# Nanobody mutants at the surface of a DUF1659 protein

The target is a DUF1659 domain-containing protein from Synergistota.

Target sequence: MAAYQPIASRLTLRLQVGADEWGKPKLKSKSIAGVDYSADATDVLTVAQAIAGLLPYNLVEAQKVDTDRVG

Starting nanobody, numbered sequentially along the chain: EVQLVESGGGLVKPGGSLRLSCAASGFTGRIYVMAWFRQAPGKEREFVSAIDDKNMKLIARSVKGRFTISRDNAKNSLYLQMNSLRAEDTAVYYCAAVAGPPGGPSSNEVGYWGQGTLVTVSS

Backbone model:
């Protein structure tokens, strides 16, 4: 019976690093490996906010990116 | 007084290993996240690895498989095991801690930084 099997999960931080010439936010993505596949969304967001708070940029959103093997 | 004190830096040859330690003191509340950052001369400070109070670990892609973070919550101590060191790992390594829940304008979140410990990887 086939199933999705976790390979890796990573956290992508979408950070506001400035604004473009029209005043729209400029965004930069920072990808961080090693997130627990089964991590609760509240815990992932808490860690993302904590890390972003240590950086000189504002966090716009956090993304959890999961990669699975099918087999 | 809240303090983070790093130790364990030094000179090491490529392929070598070092273990960094960070002792946290003076915190009266929960430390939600502890992290390692590094800064090479003339470069921006960059994220290395983080661990939260539930042992969820994050690591920069550039050091994945070579560096391992760990934390002793009872002692509020943070560790970074650095293996297979390369010249590009040369930097001042900073311990950082976030106390209180992050986010929100009235949150108790406060970020703290250590003074740094120098790691030099050179033949």
């Amino acid at each position: 019976m086939a199933a999705y099997q976790p390979i890796a999960s990573r956290l992508t931080l979408r950070l506001q690093v400035g604004a473009d010439e029209w005043g729209k936010p400029k965004l930069k993505s920072k990808s961080i490996a090693g997130v627990d596949y089964s991590a609760d969304a509240t815990d992932v967001l808490t860690v993302a906010q904590a890390i972003a708070g240590l950086l000189p940029y504002n966090l716009v959103e956090a993304q959890k990116v999961d990669t699975d093997r099918v087999g | 007084e809240v303090q983070l004190v790093e130790s364990g830096g030094g000179l090491v040859k490529p392929g070598g290993s070092l273990r960094l330690s960070c002792a946290a003191s003076g915190f009266t509340g929960r430390i939600y996240v502890m992290a390692w950052f590094r800064q090479a001369p003339g470069k921006e400070r960059e994220f290395v690895s983080a661990i939260d109070d539930k042992n969820m670990k994050l690591i920069a892609r550039s050091v994945k498989g070579r560096f391992t973070i760990s934390r002793d919550n009872a002692k509020n101590s943070l560790y970074l095991q650095m293996n297979s060191l390369r010249a590009e790992d040369t930097a001042v390594y900073y311990c950082a801690a976030v106390a209180g829940p992050p986010g929100g304008p009235s949150s108790n979140e406060v970020g703290y930084w250590g003074q740094g410990t120098l790691v030099t990887v050179s033949s």

All structures and binding changes here are computed predictions, not laboratory measurements.

## The CDR2 and CDR3 contacts

In the starting design, the first baseline, binder K54 packs against target D43 and forms a salt bridge with it, while binder V98 touches target A50 and L54. Would I regret ordering K54E/V98S?

Result: Probably; predicted binding gets worse, and the baseline stays. The mutant cannot be placed reliably on the target. Glutamate may repel target D43 and serine may weaken a hydrophobic contact, but their effects cannot be separated.

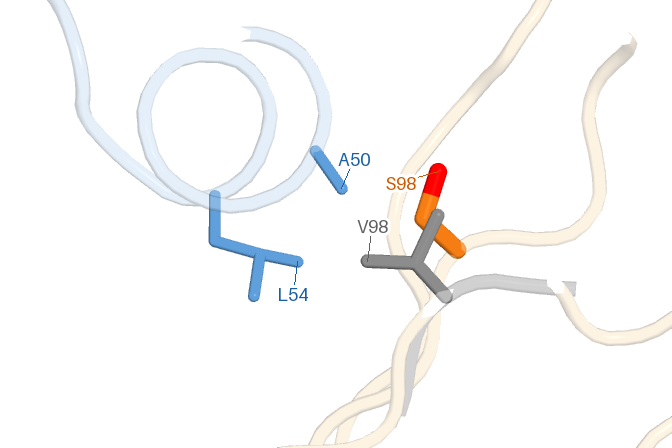
V98S beside target A50 and L54, with the old side chain in gray, the new one in orange and target residues in blue. Only one of the repeated predictions is pictured each time, with dashes for its possible hydrogen bonds; the discussion ignores those that don't recur across predictions.

Binder K57 only grazes target A33, G34 and V35, while binder I59 rests on A33 and shares a backbone hydrogen bond with it. Could K57A/I59Y boost predicted binding?

Result: No, it stays about level, and neither change is kept. Binder A57 grazes target G34, and Y59 loses the packing on target A33 but keeps the hydrogen bond. A bond between backbones plausibly tolerates different side chains.

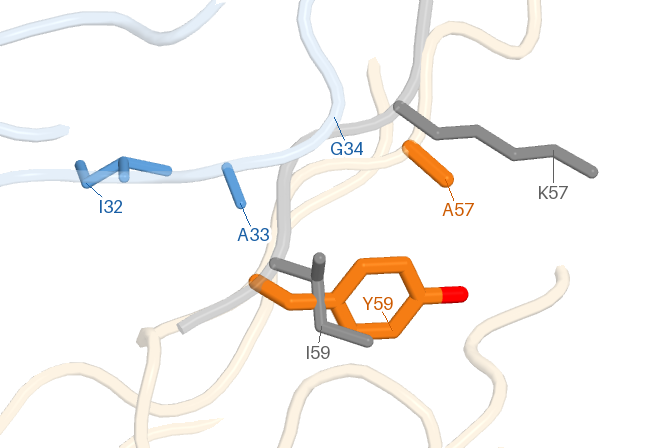
K57A/I59Y with target I32, A33 and G34.

Binder M56 lies against D43 and V47 on the target helix. Does M56R make a better or a worse binder?

Result: A far worse one, by prediction, so methionine stays. No dependable bound structure emerges. The likely difficulty is fitting a large, charged group where a flexible, nonpolar side chain meets target V47, even with acidic D43 nearby.

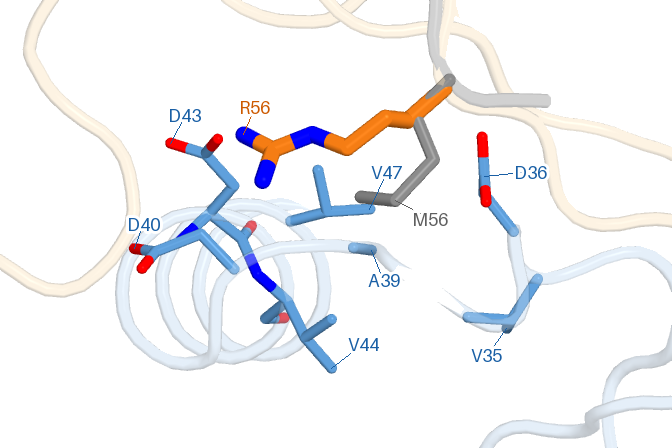
M56R laid onto the baseline's pose, with target residues including A39, D43, V44 and V47.

Binder I59 contacts A33 on a target strand, and binder V98 meets A50 and L54 on the target helix. Does I59L/V98L compromise binding?

Result: Yes, predicted binding suffers, and the pair is dropped. The mutant's position on the target is uncertain. Both changes preserve hydrophobicity but move the side chain's branch point, so shape may matter at one or both sites.

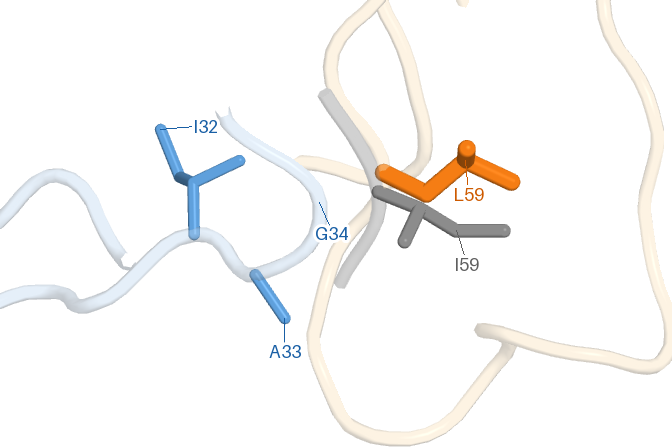
I59L with target I32, A33 and G34.

## CDR2 beside target V47

M56G removes the binder side chain that covers target D43 and V47. True or false: does this mutant bind less well than the baseline?

Result: True, it is predicted to bind less well and is set aside. Its contacts cannot be modelled with confidence. Since both arginine and glycine fall short, the site probably needs the nonpolar packing that methionine supplies.

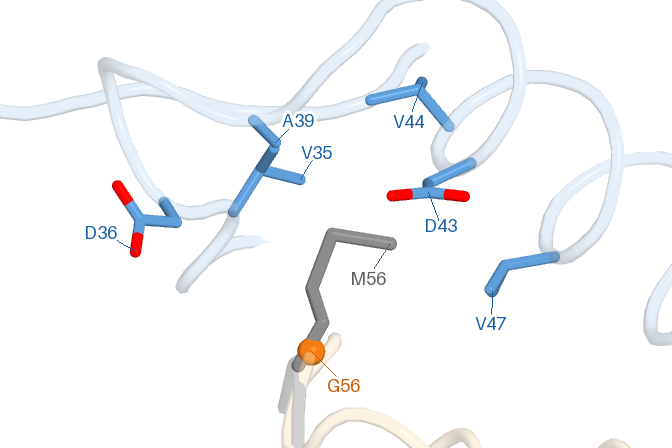
M56G laid onto the baseline's pose, with target residues including D43, V44 and V47.

Binder D52 holds a carboxylate against hydrophobic target V47. Does the D52S mutant bind less well than the baseline?

Result: No, it is predicted to bind better and becomes the baseline. Serine only brushes target V47, and binder K54 stops packing on target D43. The gain may therefore come from removing a negative charge that is costly to bury beside a valine and near an aspartate.

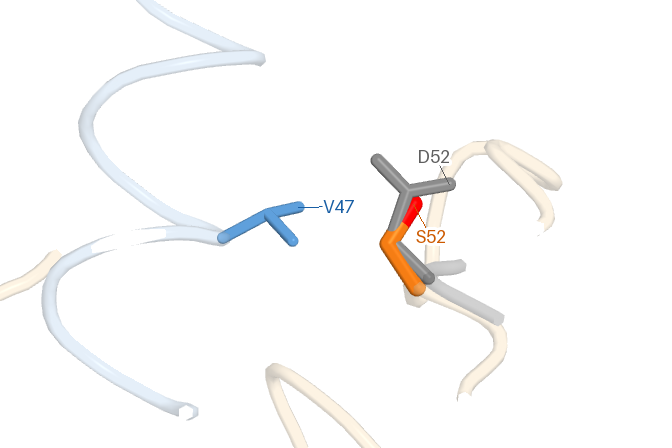
D52S next to target V47.

Binder L58 sits among target I32, V35 and V47, where a strand, a loop and the helix meet. Is L58V a change I would regret ordering?

Result: No, it improves predicted binding and joins D52S in the baseline. Valine keeps target I32 and V47 but lets go of V35. Elsewhere, binder V33 and P102 gain contact with target T46, and P102 with target Q49, while binder I59 and P105 lose packing on target A33 and T46, respectively. A shorter side chain may let the nanobody settle more comfortably against the helix.

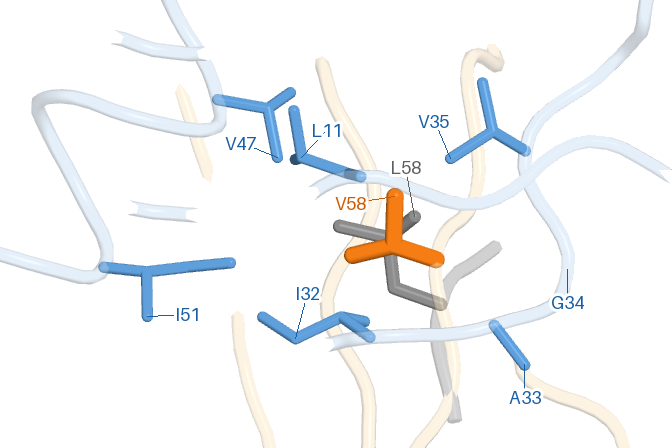
L58V among target residues including I32, V35, V47 and I51.

## Across the target's helix and strand

Binder V98, in CDR3, touches target A50 and L54. Could V98F strengthen binding?

Result: No, predicted binding stays about level, so valine remains. The ring contacts target Q49 and A50 and leaves L54. Binder P102 loses its helix contacts, while binder M56 gains target A39 and I59 regains packing on target A33. These gains and losses may roughly cancel.

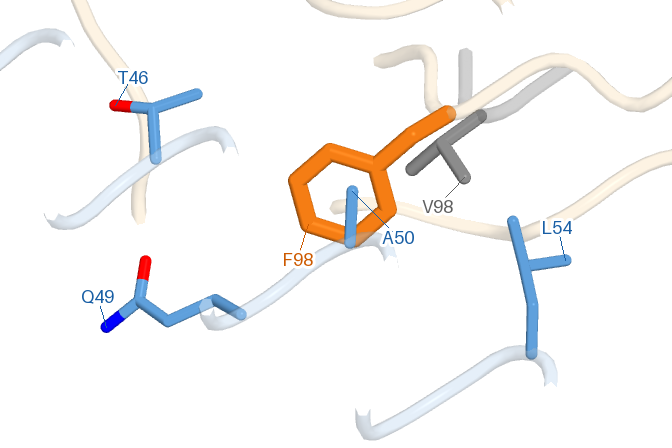
V98F with target T46, Q49, A50 and L54.

Binder Y32, in CDR1, leans on target T46. Does Y32F turn this into a better or a worse binder?

Result: Neither; the prediction is comparable and the baseline is unchanged. Phenylalanine still leans on target T46, and binder M56 picks up target A39. The tyrosine hydroxyl appears to contribute little.

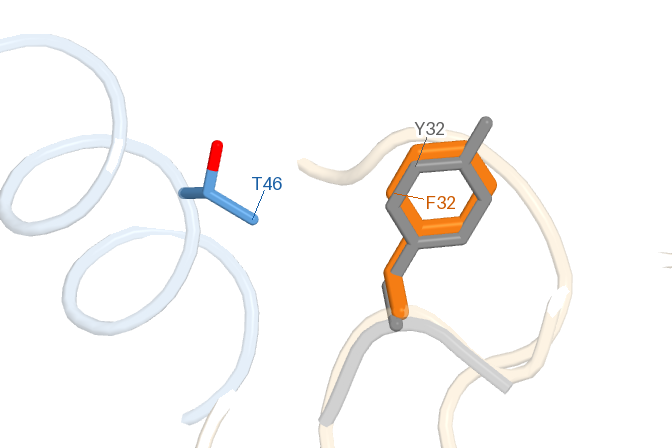
Y32F beside target T46.

Binder V58 nestles against target I32 and V47, while binder G111 hardly reaches target L54. Does V58Y/G111L compromise binding?

Result: Yes, predicted binding is far worse, and neither change is kept. Binder Y58 contacts target L11, I32, V35 and V47, and L111 meets target G53 and L54. However, binder A50 loses target I51, and M56 gives up target V44 and V47 while gaining A39. The large ring may wedge its neighbours off the helix, although this pair does not isolate it.

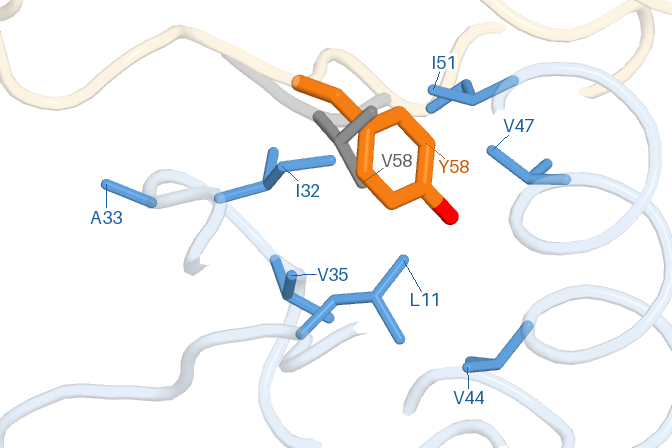
V58Y among target residues including L11, I32, V35, V44, V47 and I51.

V58F/V98L enlarges two binder valines, the first touching target I32 and V47, the second target A50 and L54. True or false: does binding fall below the baseline?

Result: True, and by a large predicted margin, so both valines stay. Binder F58 reaches the same target residues as tyrosine, while L98 keeps only target A50. Binder M56 again trades target V44 and V47 for A39, and V33 loses target T46. A new hydrogen bond from binder E44 to target Y57 and renewed packing of binder I59 on target A33 do not compensate. The repeated pattern suggests crowding at position 58, though V98L may also contribute.

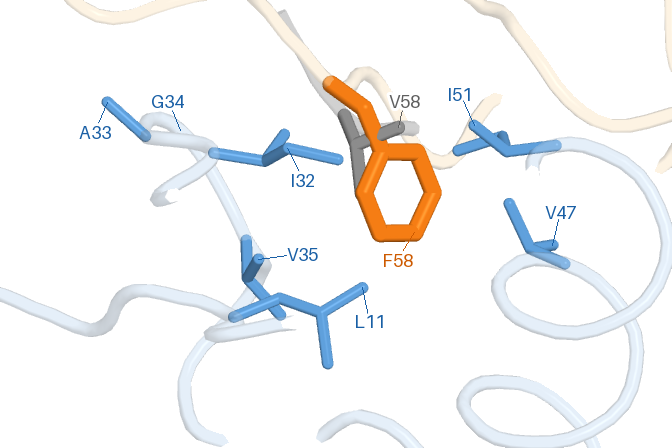
V58F among target residues including L11, I32, V35 and V47.

Y32N replaces the binder ring that rests on target T46 with a small amide. Does this mutant bind less well than the baseline?

Result: No, it is predicted to bind about as well, and tyrosine is retained. Asparagine only skims target T46, binder P102 loses target Q49 and A50, and binder D53 comes close to the like-charged target D43. These shifts look unfavorable and do not explain the level outcome, but the ring seems dispensable.

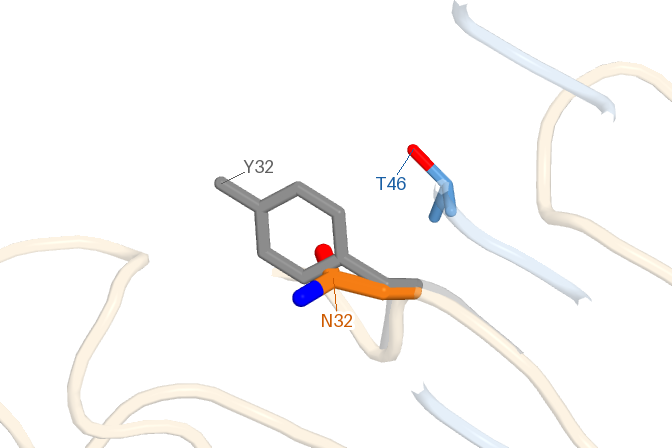
Y32N beside target T46.

Binder I59 makes its backbone hydrogen bond to target A33, and binder G103 just grazes target Q49. Would I regret ordering I59L/G103A?

Result: Not really; predicted binding is about the same, and the baseline holds. Binder L59 keeps the bond and packs against target A33, while A103 makes no lasting contact. Binder M56 gains target A39, V58 loses target V47, and P102 loses target T46 and Q49. The tolerance of leucine here hints that V98L is the costlier half of I59L/V98L, though the backgrounds differ.

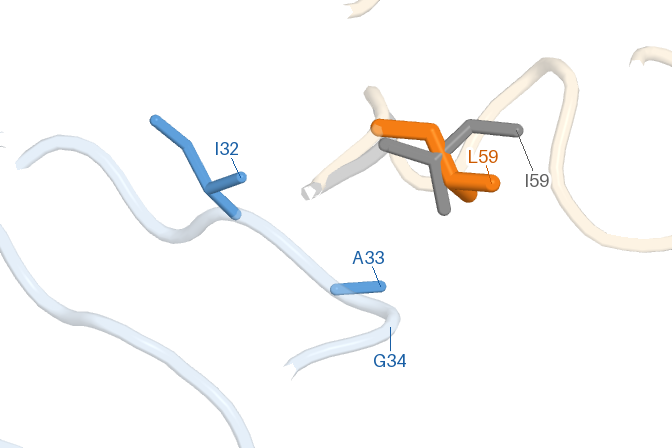
I59L alongside target I32, A33 and G34.

## Along the target helix from D43 to L54

In the current baseline, binder K54 lies against target D43. Could K54R boost predicted affinity?

Result: No, it stays about level, and lysine is kept. Arginine preserves that contact and adds a salt bridge to target D40, while binder M56 gains target A39. The bridge may earn little because both charged groups must shed water to form it.

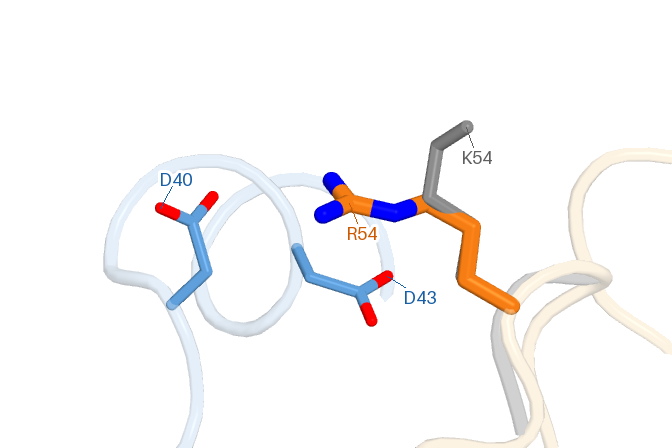
K54R with target D40 and D43.

K54P puts a proline at the same binder position, in place of the lysine touching target D43. Is that a better or a worse binder?

Result: A far worse one in the prediction, so it is discarded. Proline has no stable contact with the target, and binder V33 loses target T46. Because D52S improves despite losing the packing between binder K54 and target D43, that contact alone is an unlikely explanation. Proline's rigid backbone may distort CDR2.

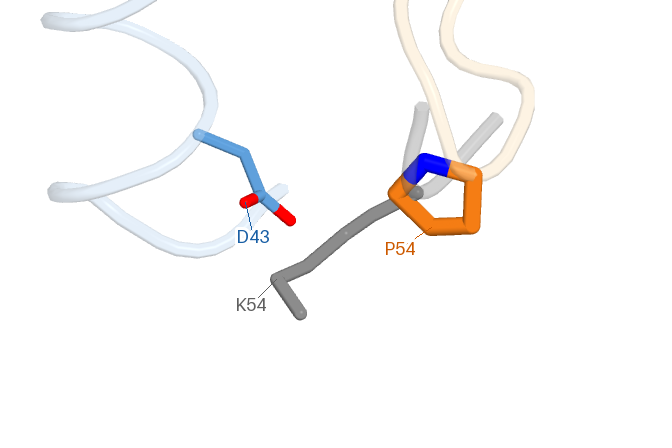
K54P near target D43.

Binder P102, in CDR3, rests on target T46, Q49 and A50. Does P102D compromise binding?

Result: No, predicted binding is intact, though the change is not adopted. Aspartate makes no persistent target contact, and binder M56 gains target A39. The proline's contacts also come and go in other level mutants, which suggests that they are peripheral.

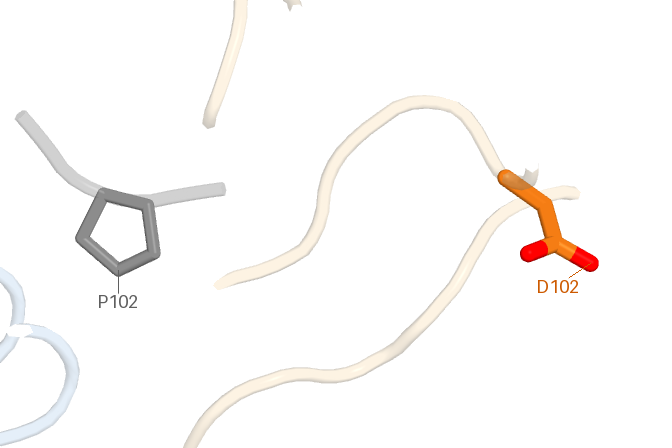
P102D with the old binder laid onto the new pose and no target residue close enough to be drawn.

Binder K57 skims target G34, V35 and D36, and binder G111 scarcely meets target L54. True or false: does K57A/G111R bind less well than the baseline?

Result: False; it is predicted to bind better, and both changes enter the baseline. Binder R111 packs against target G53 and L54 and donates a hydrogen bond to the G53 backbone. Binder A57 only brushes target G34 and V35, while M56 and I59 gain packing on target A39 and A33, respectively. Arginine's long stem and polar tip plausibly suit this end of the helix, but neither change is tested alone, so the credit belongs to the pair.

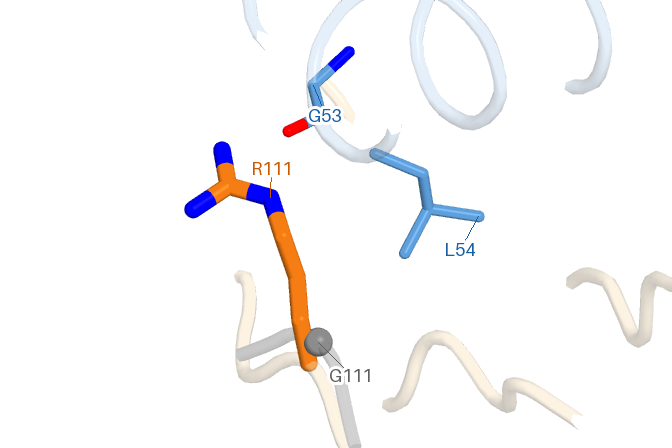
G111R with target G53 and L54.

Binder V33 touches target T46, V47 and A50, and binder S52 now forms a hydrogen bond with target D43. Does the V33I/S52N mutant bind less well than the baseline?

Result: Yes, it is predicted to bind less well and is not kept. Binder I33 retains target V47 and A50, but both it and binder Y32 lose target T46. Binder N52 exchanges the hydrogen bond for contact with target V47, while K54 gains a salt bridge to target D43. Either larger side chain may crowd the helix, and asparagine, like the original aspartate, brings a polar group against a hydrophobic one.

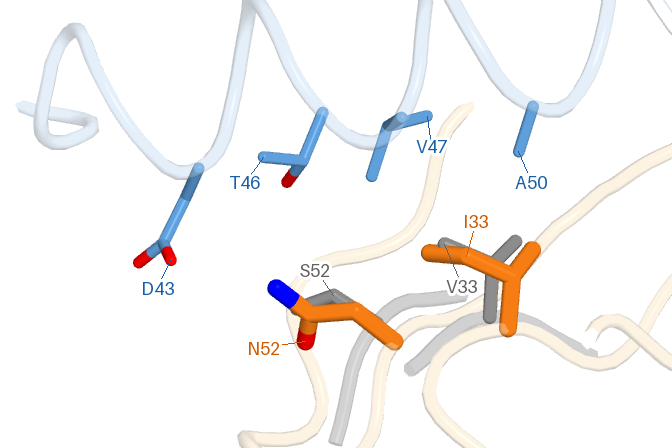
V33I/S52N with target D43, T46, V47 and A50.

## The whole interface

The best design of the series carries D52S/K57A/L58V/G111R. It is predicted to bind far better than the start, and its interface is modelled with confidence.

Final sequence: EVQLVESGGGLVKPGGSLRLSCAASGFTGRIYVMAWFRQAPGKEREFVSAISDKNMAVIARSVKGRFTISRDNAKNSLYLQMNSLRAEDTAVYYCAAVAGPPGGPSSNEVRYWGQGTLVTVSS

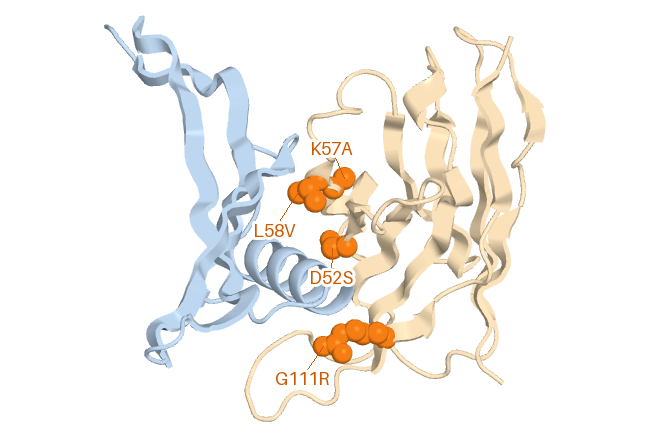
The whole final complex, with the target in pale blue, the binder in pale orange and side chains that differ from the start as orange spheres.

The predictions favor a mostly hydrophobic binder surface fitted closely to the target helix and its neighbouring strand. Binder V33 covers target T46, V47 and A50, and binder F47 and A50 meet target I51. Binder F37, A96, V98 and W113 gather around target L54. Of these, only positions 33 and 98 are varied, so the roles of the others rest on modelled contacts alone.

In CDR2, the predictions favor a small, neutral serine at 52, a flexible, nonpolar methionine at 56 and a compact valine at 58. Lysine and arginine both suit position 54, and position 59 keeps its backbone bond to target A33 with several side chains. Arginine at 111, reaching target G53 and L54, is favored together with alanine at 57. Binder positions 32 and 102 appear forgiving.

The predictions argue against proline at binder position 54 and arginine or glycine at 56. On the weaker evidence of paired changes, they also disfavor aromatic rings at 58, leucine at 98, K54E/V98S and V33I/S52N. An added contact is expected to help little if it costs the existing fit around target V47.